Designing a nanobody against a YgjP-like metallopeptidase domain

The binder covers a helical surface near the N-terminus of its target, a YgjP-like metallopeptidase domain-containing protein from Bacillota. The middle of this surface is largely hydrophobic, with charged and polar side chains at either end. All structures and binding effects here are predictions, not measurements, and may be mistaken.

Target sequence: MVCMREYNKERLRKAIELWYREEGVRIIKDRVEHYLKFYPVKPRSIKVKEQKRRWGSCTYYNDLLFNWRCIMAPLKVVDYIVVHEMTHMVHKDHSKNYWNFVSKIIPNYKEQKMWLKENGIIMDI

Starting nanobody sequence: QVQLVESGGGLVQAEGSLRLSCLVSGDFFILALLGWYRQAPGKQREFVARILLDVLISYADSVRGRFTISKDNSKKTLYLQMGSLQPEDTAVYYCRLAEETDYWGQGTQVTVSS

Structure prediction before any mutation:
């Protein structure tokens, strides 16, 4: 039998995760829509889910996947994560062409990349 | 079993105000993710507002600045104060309580006339 204090902590944790998943879907879809004008293709799907050691990914079929914790970061960092995964729809590796593409959309992307390096481990992503 | 009962809907003139209430039966009100959704005829149900723990609050862009979500934990009641109503706000409004599963009310009709 789970005591009432542990039961309430578990329910609260689930409610907070649900908030971030739902708010994350809403915010990330809005940011993807904002950046669509820079891309020749649309993503097949956009999902927010648990991801280990990643902020996001792009599948071969252009499914965009985002860690539900992403929206804990500042909006500029969220935008960087969104653009990072959307750019994989047109450049499959982190080549010079990939980063040139990113830099035309977010000229100061290195600031957000540094933020994630410094803060991502704390968020246990 | 959780039940949600909406009230406060009705017919109101443009620029008018309404306050919707949602009475929640059950033990999870304080810790639950609560929200309001609406569905206009021929459209999909859409998000209006949500609240968690009295402090995490989010609004759809179309209602931000005009609507206010709040709750009274002692009365287990969720509110939506709607101001500056426009005909585009005409819809059935639904109360939602979310946890492992979603609980929805039956809805209350809001009709805004010009």
């Amino acid at each position: 039998m789970v005591c009432m204090r542990e039961y309430n902590k578990e329910r609260l944790r689930k409610a907070i995760e649900l908030w971030y998943r739902e708010e994350g879907v809403r915010i990330i879809k809005d940011r993807v829509e904002h950046y669509l004008k820079f891309y020749p293709v649309k993503p097949r799907s956009i999902k927010v889910k648990e991801q280990k050691r990643r902020w996001g990914s792009c599948t071969y079929y252009n499914d965009l996947l985002f860690n539900w914790r992403c929206i804990m970061a500042p909006l500029k960092v969220v935008d960087y994560i969104v653009v990072h995964e959307m750019t994989h729809m047109v450049h499959k590796d982190h080549s010079k062409n990939y980063w040139n593409f990113v830099s035309k959309i977010i000229p100061n992307y290195k600031e957000q990349k540094m933020w994630l390096k410094e803060n991502g481990i704390i968020m246990d992503i | 079993q959780v039940q949600l009962v909406e009230s406060g809907g009705g017919l109101v003139q443009a620029e008018g105000s309404l306050r919707l209430s949602c009475l929640v039966s059950g033990d999870f009100f304080i810790l639950a993710l609560l929200g309001w959704y609406r569905q206009a005829p021929g459209k999909q149900r859409e998000f209006v507002a949500r609240i968690l723990l009295d402090v995490l609050i989010s609004y759809a862009d179309s209602v931000r600045g005009r609507f206010t979500i709040s709750k009274d934990n002692s009365k287990k009641t969720l509110y939506l104060q709607m101001g500056s109503l426009q005909p585009e706000d005409t819809a059935v409004y639904y109360c939602r309580l979310a946890e492992e599963t979603d609980y929805w009310g039956q809805g209350t009709q809001v009709t805004v006339s010009s």

Residues are numbered sequentially along each chain, not by an antibody scheme. At the start, the binder's L33 in CDR1 and L52, L53 and L56 in CDR2 cover the target's L12, A15, I16, L18 and W19. At one end, binder R50 and R96 pair with target E22, and R50 also with E23. At the other, binder E99 and E100 pair with target R11 and K14. Each variant is made from the running best and compared with it.

With F28->L and L31->Y in CDR1 and L52->D in CDR2, the binder is predicted to hold the target far less firmly. No reliable bound structure emerges. L52 lies against the target's A15, I16 and W19, so a plausible cause is the cost of burying an aspartate without a partner for its charge. The starting design stays.

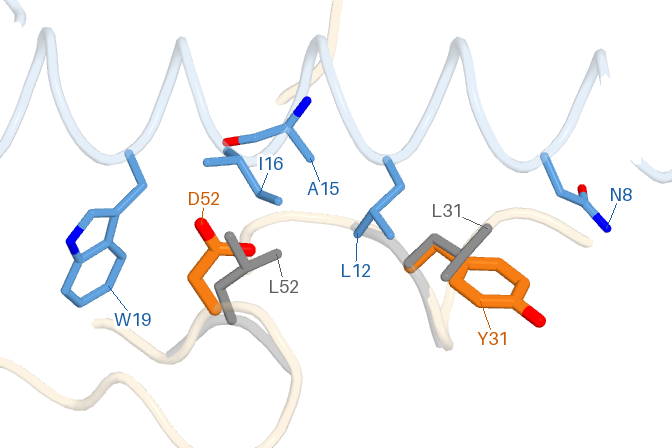
L31->Y and L52->D laid onto the earlier pose, with old side chains gray, new ones orange, and target N8, L12, A15, I16 and W19 blue. In every panel, a dashed line is a polar contact in that particular model; some don't hold up in repeat predictions, and the text doesn't count them.

The variant with R50->I in CDR2 and R96->K and A98->W in CDR3 is a strongly affinity-reducing change in the prediction. Its placement is uncertain. Isoleucine cannot make R50's salt bridges to target E22 and E23, lysine may reach E22 less well than R96, and tryptophan adds bulk near target L18. Any of these could contribute, and none is kept.

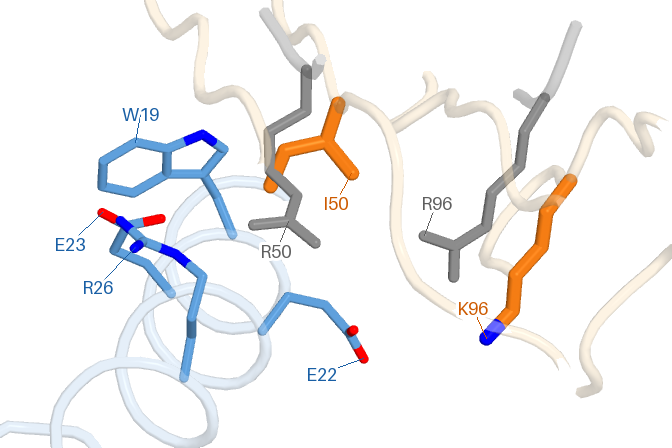
R50->I and R96->K beside target W19, E22, E23 and R26.

The variant carrying F28->L, L31->Y and L52->V is expected to associate more readily than the running best. Y31 extends the leucine's contact with target N8 to R11 and L12, while L28 trades side-chain packing against R11 for a backbone hydrogen bond. V52 keeps target A15 and W19, and binder L56 takes over I16 and gains a backbone hydrogen bond to W19. Binder D61 picks up a salt bridge to target R26, though E100 loses its own to K14.

This variant becomes the running best. It differs from the first only at position 52, where valine is therefore much preferred to aspartate, but the gain over the start belongs to the substitutions jointly.

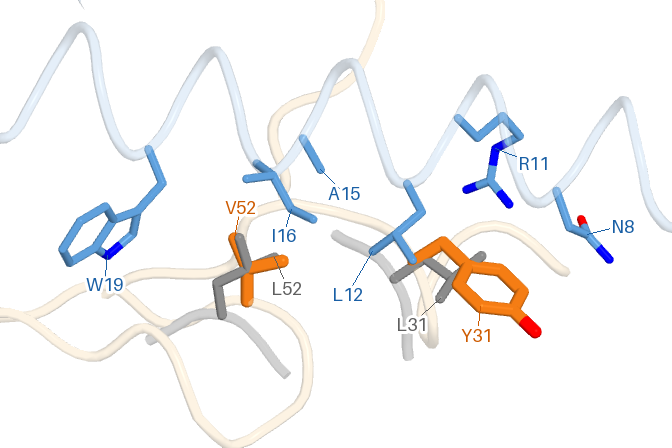
L52->V and L31->Y with target N8, R11, L12, A15, I16 and W19.

For L28->Q, Y31->F and L56->D, the predicted verdict is strongly affinity-reducing. No dependable complex is obtained, and the variant is dropped. The CDR1 substitutions add an amide and remove a hydroxyl near target R11. The likelier culprit is D56, which puts a charge where leucine nestles against target I16, W19 and Y20.

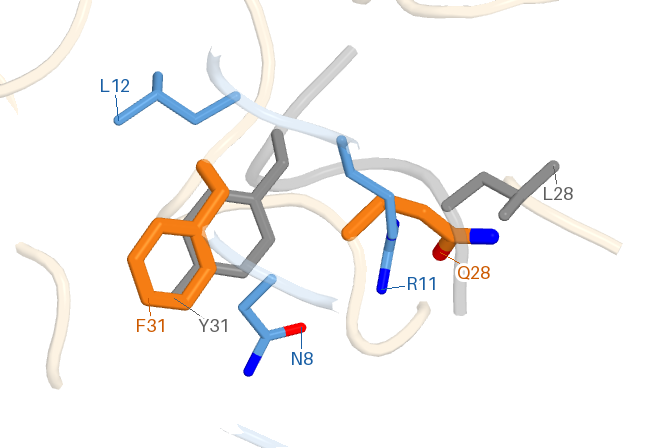
Y31->F and L28->Q near target N8, R11 and L12.

With Y31->M, A32->I, R50->Y and V52->W, the modelled hold on the target is far weaker. The binder finds no clear position, so the running best stands. Larger side chains at 32 and 52 may crowd target A15, while the ring at 31 and the charge at 50 both disappear.

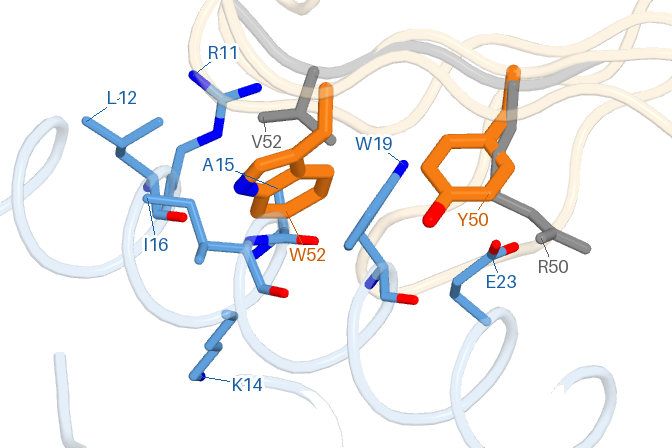
R50->Y and V52->W laid onto the earlier pose, around target A15, I16, W19 and E23.

Combining L28->I, L33->R, R50->E and V52->I is computed to reduce affinity sharply. There is no trustworthy structure to inspect, but two substitutions look chemically awkward. R33 brings a charge to the target's hydrophobic L18 and W19, and E50 would face the like charges of target E22 and E23. The variant is discarded.

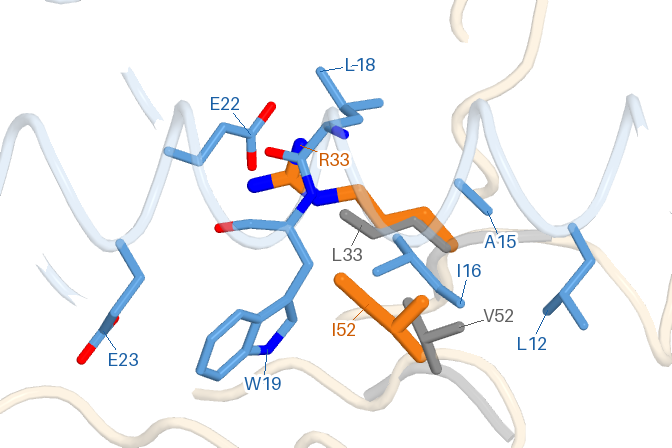
L33->R and V52->I laid onto the earlier pose, near target A15, L18, W19 and E22.

The variant with I57->F and Y59->F in CDR2 and R96->L in CDR3 is predicted to associate far less readily. Its binding mode is unresolved, and it is not kept. I57 and Y59 only graze the target, which makes the loss of R96's salt bridge to target E22 the more natural suspect.

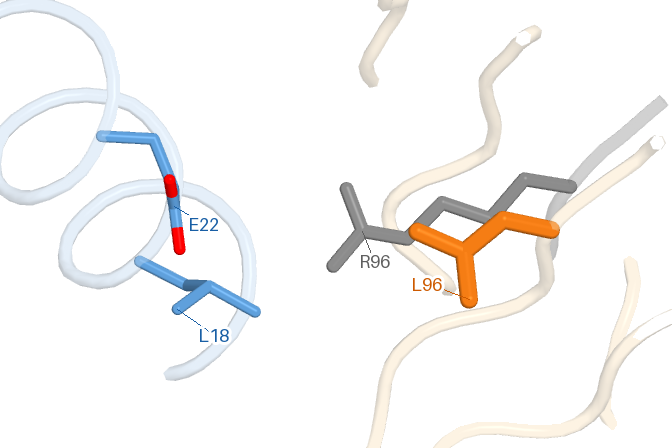
R96->L beside target L18 and E22.

The prediction for A32->V, R50->Y and L53->K is a large drop in affinity. Again no pose is convincing, and the running best stays. Tyrosine removes the charge that R50 offers target E22 and E23, lysine replaces a hydrophobic partner of target L12, and valine adds bulk near A15. Their effects cannot be separated.

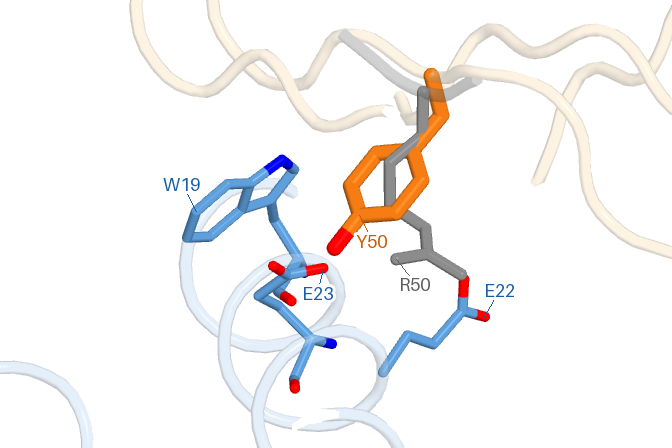
R50->Y laid onto the earlier pose, with target W19, E22 and E23.

With I30->V in CDR1, S58->G in CDR2 and E99->N in CDR3, the binder is expected to hold the target about as firmly. Binder position 30 makes no lasting contact either way. Glycine gives up serine's hydrogen bond to target E23 and most of its contact with W19. N99 exchanges a salt bridge with target R11 for a hydrogen bond to its backbone, binder L28 loses its bond to R11, and E100 regains target K14. Gains and losses seem to cancel, and nothing is carried forward.

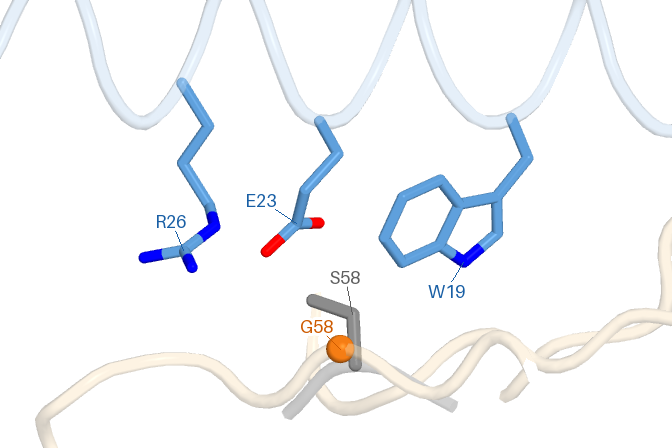
S58->G near target W19, E23 and R26.

The S58->G, E100->D and D102->E variant is roughly affinity-neutral in the model. In CDR3, the shorter D100 forms a salt bridge with target K14 that E100 lacks in the running best, while position 102 stays clear of the target. The new pairing may offset the hydrogen bond lost at 58. The running best is unchanged.

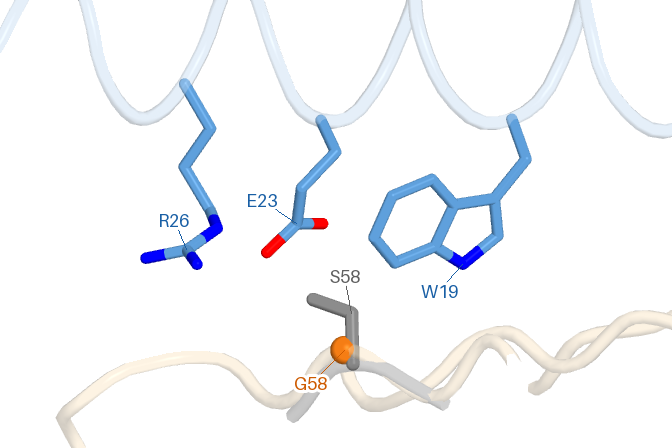
S58->G with target W19, E23 and R26.

The variant carrying L33->M, R50->Q, I57->F and Y59->F is computed to associate far less readily. M33 keeps target L18 and W19 and adds E22, while F57 and F59 offer little contact. Q50 still touches target W19 and hydrogen bonds to R26, but the salt bridges to E22 and E23 vanish, as does binder D61's to R26. Together with the earlier replacements of R50, this suggests that its charge matters. The variant is set aside.

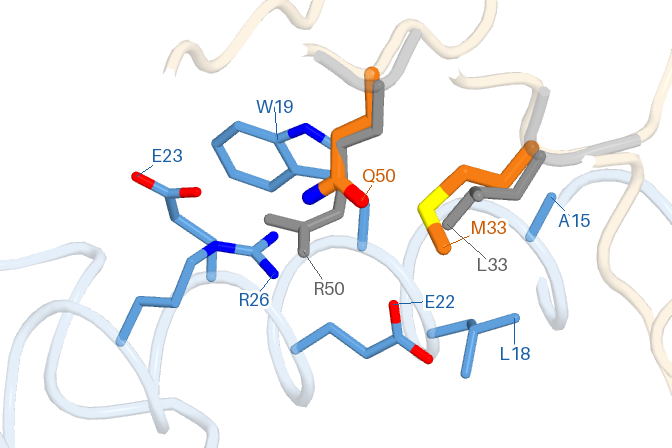
R50->Q and L33->M among target L18, W19, E22, E23 and R26.

For S58->G, E99->N, E100->D and D102->E, the predicted verdict is affinity-enhancing. N99 hydrogen bonds to both the backbone and side chain of target R11 and rests against R11 and K14. D100 now forms salt bridges with both of these basic residues. G58 and E102 contribute little direct contact, and binder L28 loses its hydrogen bond to R11.

All four substitutions enter the running best. Adding E99->N is the only difference from the neutral S58->G, E100->D, D102->E variant, yet N99 brought no net gain when tried alongside E100. The likely lesson is that N99 and D100 cooperate, one supplying hydrogen bonds and the other the charge.

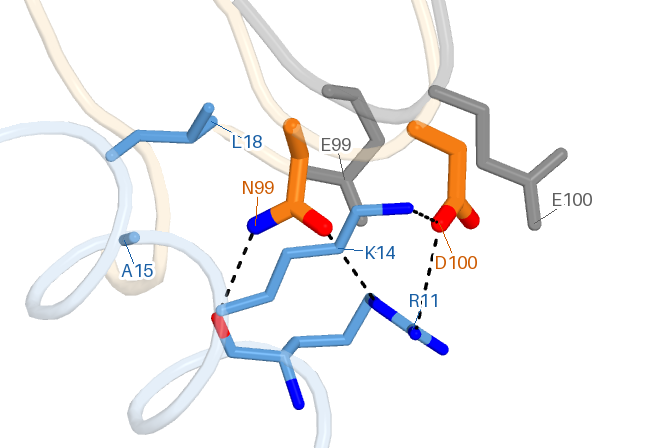
E99->N and E100->D with target R11, K14, A15 and L18.

With I30->V, D54->E and T101->G, the predicted hold on the target is about as firm as before. These positions, one in each CDR, have no persistent target contact before or after, which probably explains the tolerance. The running best stays.

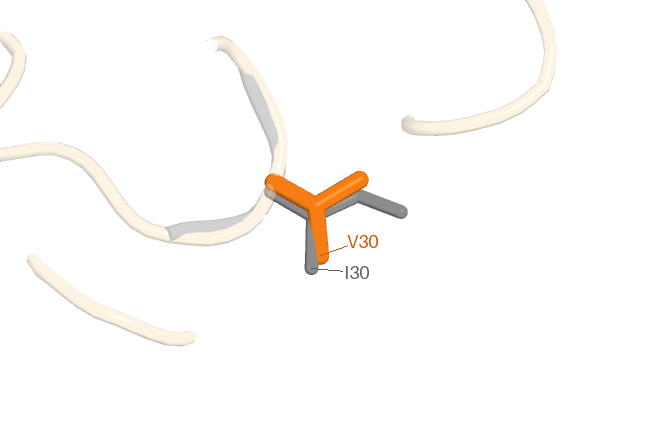
I30->V, with no target residue close enough to be drawn.

The L28->A, L53->Y and A98->L variant is an affinity-reducing change in the calculation. A28 only brushes the target, Y53 keeps the contact with target L12, and L98 settles against L18. Elsewhere, binder D27 gains a backbone hydrogen bond to target R11, but N99 loses part of its grip on R11 and L56 leaves target Y20. The added bulk may shift the binder enough to loosen existing contacts, and the variant is not kept.

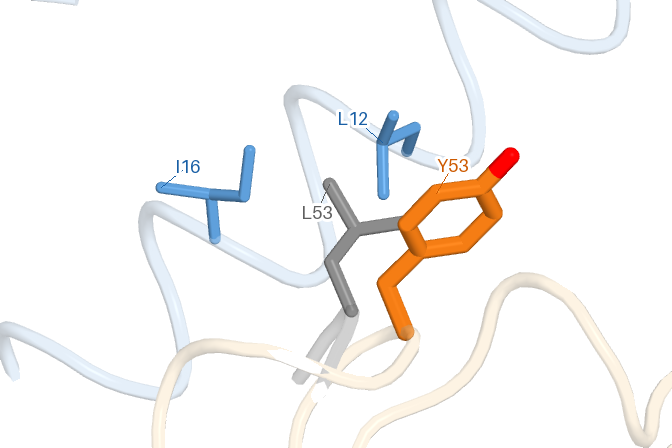
L53->Y beside target L12 and I16.

The variant with L28->E, Y31->L and V52->L is expected to associate far less readily, and is dropped. E28 gains a salt bridge to target R11, but L31 reaches only N8, giving up R11 and L12. L52 reclaims target I16, while binder L56 loses both I16 and Y20, and N99 loses its bond to the R11 backbone. The new salt bridge apparently cannot make up for these losses.

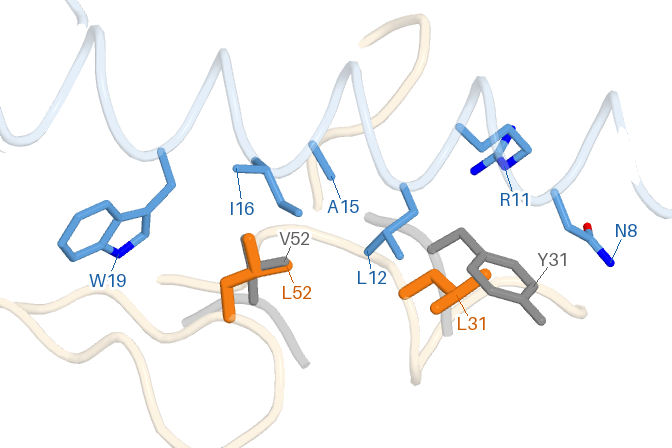
V52->L and Y31->L with target N8, R11, L12, A15, I16 and W19.

The prediction for R50->S, L53->V and N99->R is strongly affinity-reducing. S50 hydrogen bonds to target W19 but abandons E22 and E23. R99 still lies along target R11 and K14, but replaces hydrogen bonds with a positive charge next to R11, while V53 retains target L12. Charge matching thus appears to suffer at both ends of the site, and the running best stands.

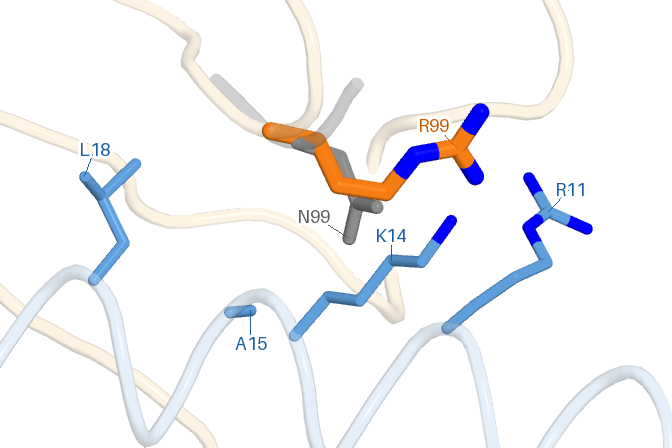
N99->R near target R11, K14, A15 and L18.

With Y31->L, V52->L and G58->A, the binder is modelled as holding the target far less firmly. A58 adds contact with target W19, but L31 again touches only N8. As L52 takes up target I16, binder L56 loses I16, Y20 and its backbone hydrogen bond to W19. The repeated pattern suggests that valine leaves room for L56 to seat itself, although the reversals at 31 and 52 are never tested apart. The variant is discarded.

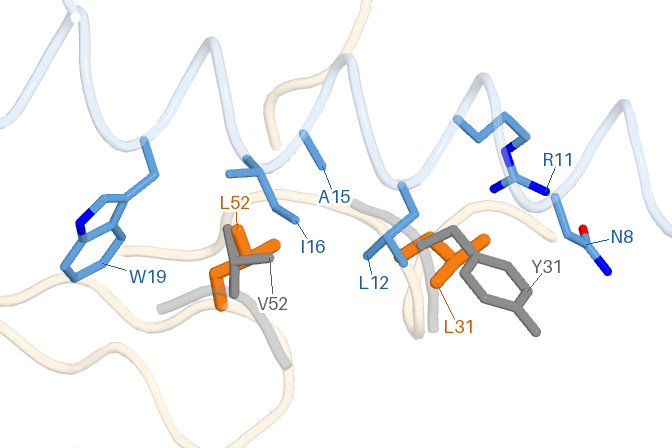
Y31->L and V52->L against target N8, R11, L12, A15, I16 and W19.

The I57->F, Y59->N, R96->I and D100->A variant is predicted to lower affinity greatly. No credible complex results, and it is not kept. I96 cannot pair with target E22, nor A100 with R11 and K14, so lost salt bridges are a reasonable explanation. Replacing Y59 might also disturb its backbone hydrogen bond to target R26.

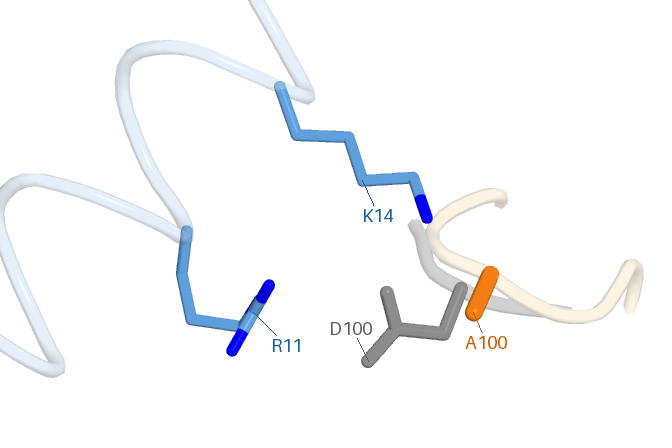
D100->A laid onto the earlier pose, beside target R11 and K14.

The best design overall carries F28->L, L31->Y, L52->V, S58->G, E99->N, E100->D and D102->E. It is predicted to bind far better than the start, with a confidently modelled interface.

Final nanobody sequence: QVQLVESGGGLVQAEGSLRLSCLVSGDLFIYALLGWYRQAPGKQREFVARIVLDVLIGYADSVRGRFTISKDNSKKTLYLQMGSLQPEDTAVYYCRLANDTEYWGQGTQVTVSS

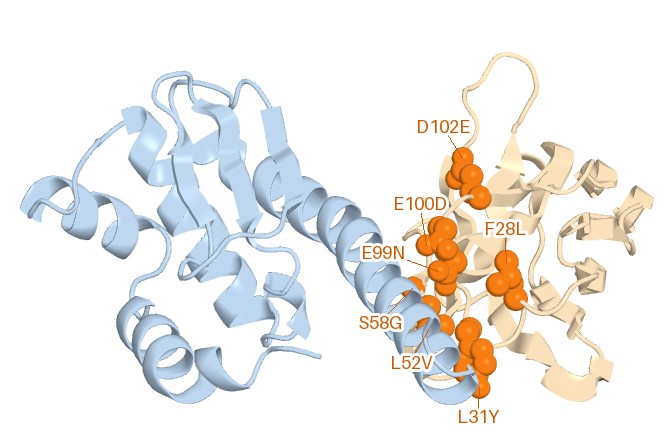
The whole final complex, with the target pale blue, the binder pale orange, and side chains that differ from the start as orange spheres.

The predictions favor a binder with a hydrophobic center that fits closely around the target's L12, A15, I16, L18, W19 and Y20. That means leucines at 33, 53 and 56, a compact valine at 52, and a tyrosine at 31 spanning target N8, R11 and L12. At the acidic end, they favor arginines at 50 and 96 facing target E22, with R50 also reaching E23, while framework F47 and D61 meet target R26. Every variant replacing either arginine fares far worse, though always with other substitutions present. At the basic end, they favor asparagine at 99 together with aspartate at 100 against target R11 and K14.

Binder positions 30, 54, 101 and 102 appear tolerant of the modest changes tried. The predictions argue against charges in the hydrophobic center, extra bulk at 52, a positive side chain at 99, and giving up the salt bridges to target E22 and E23.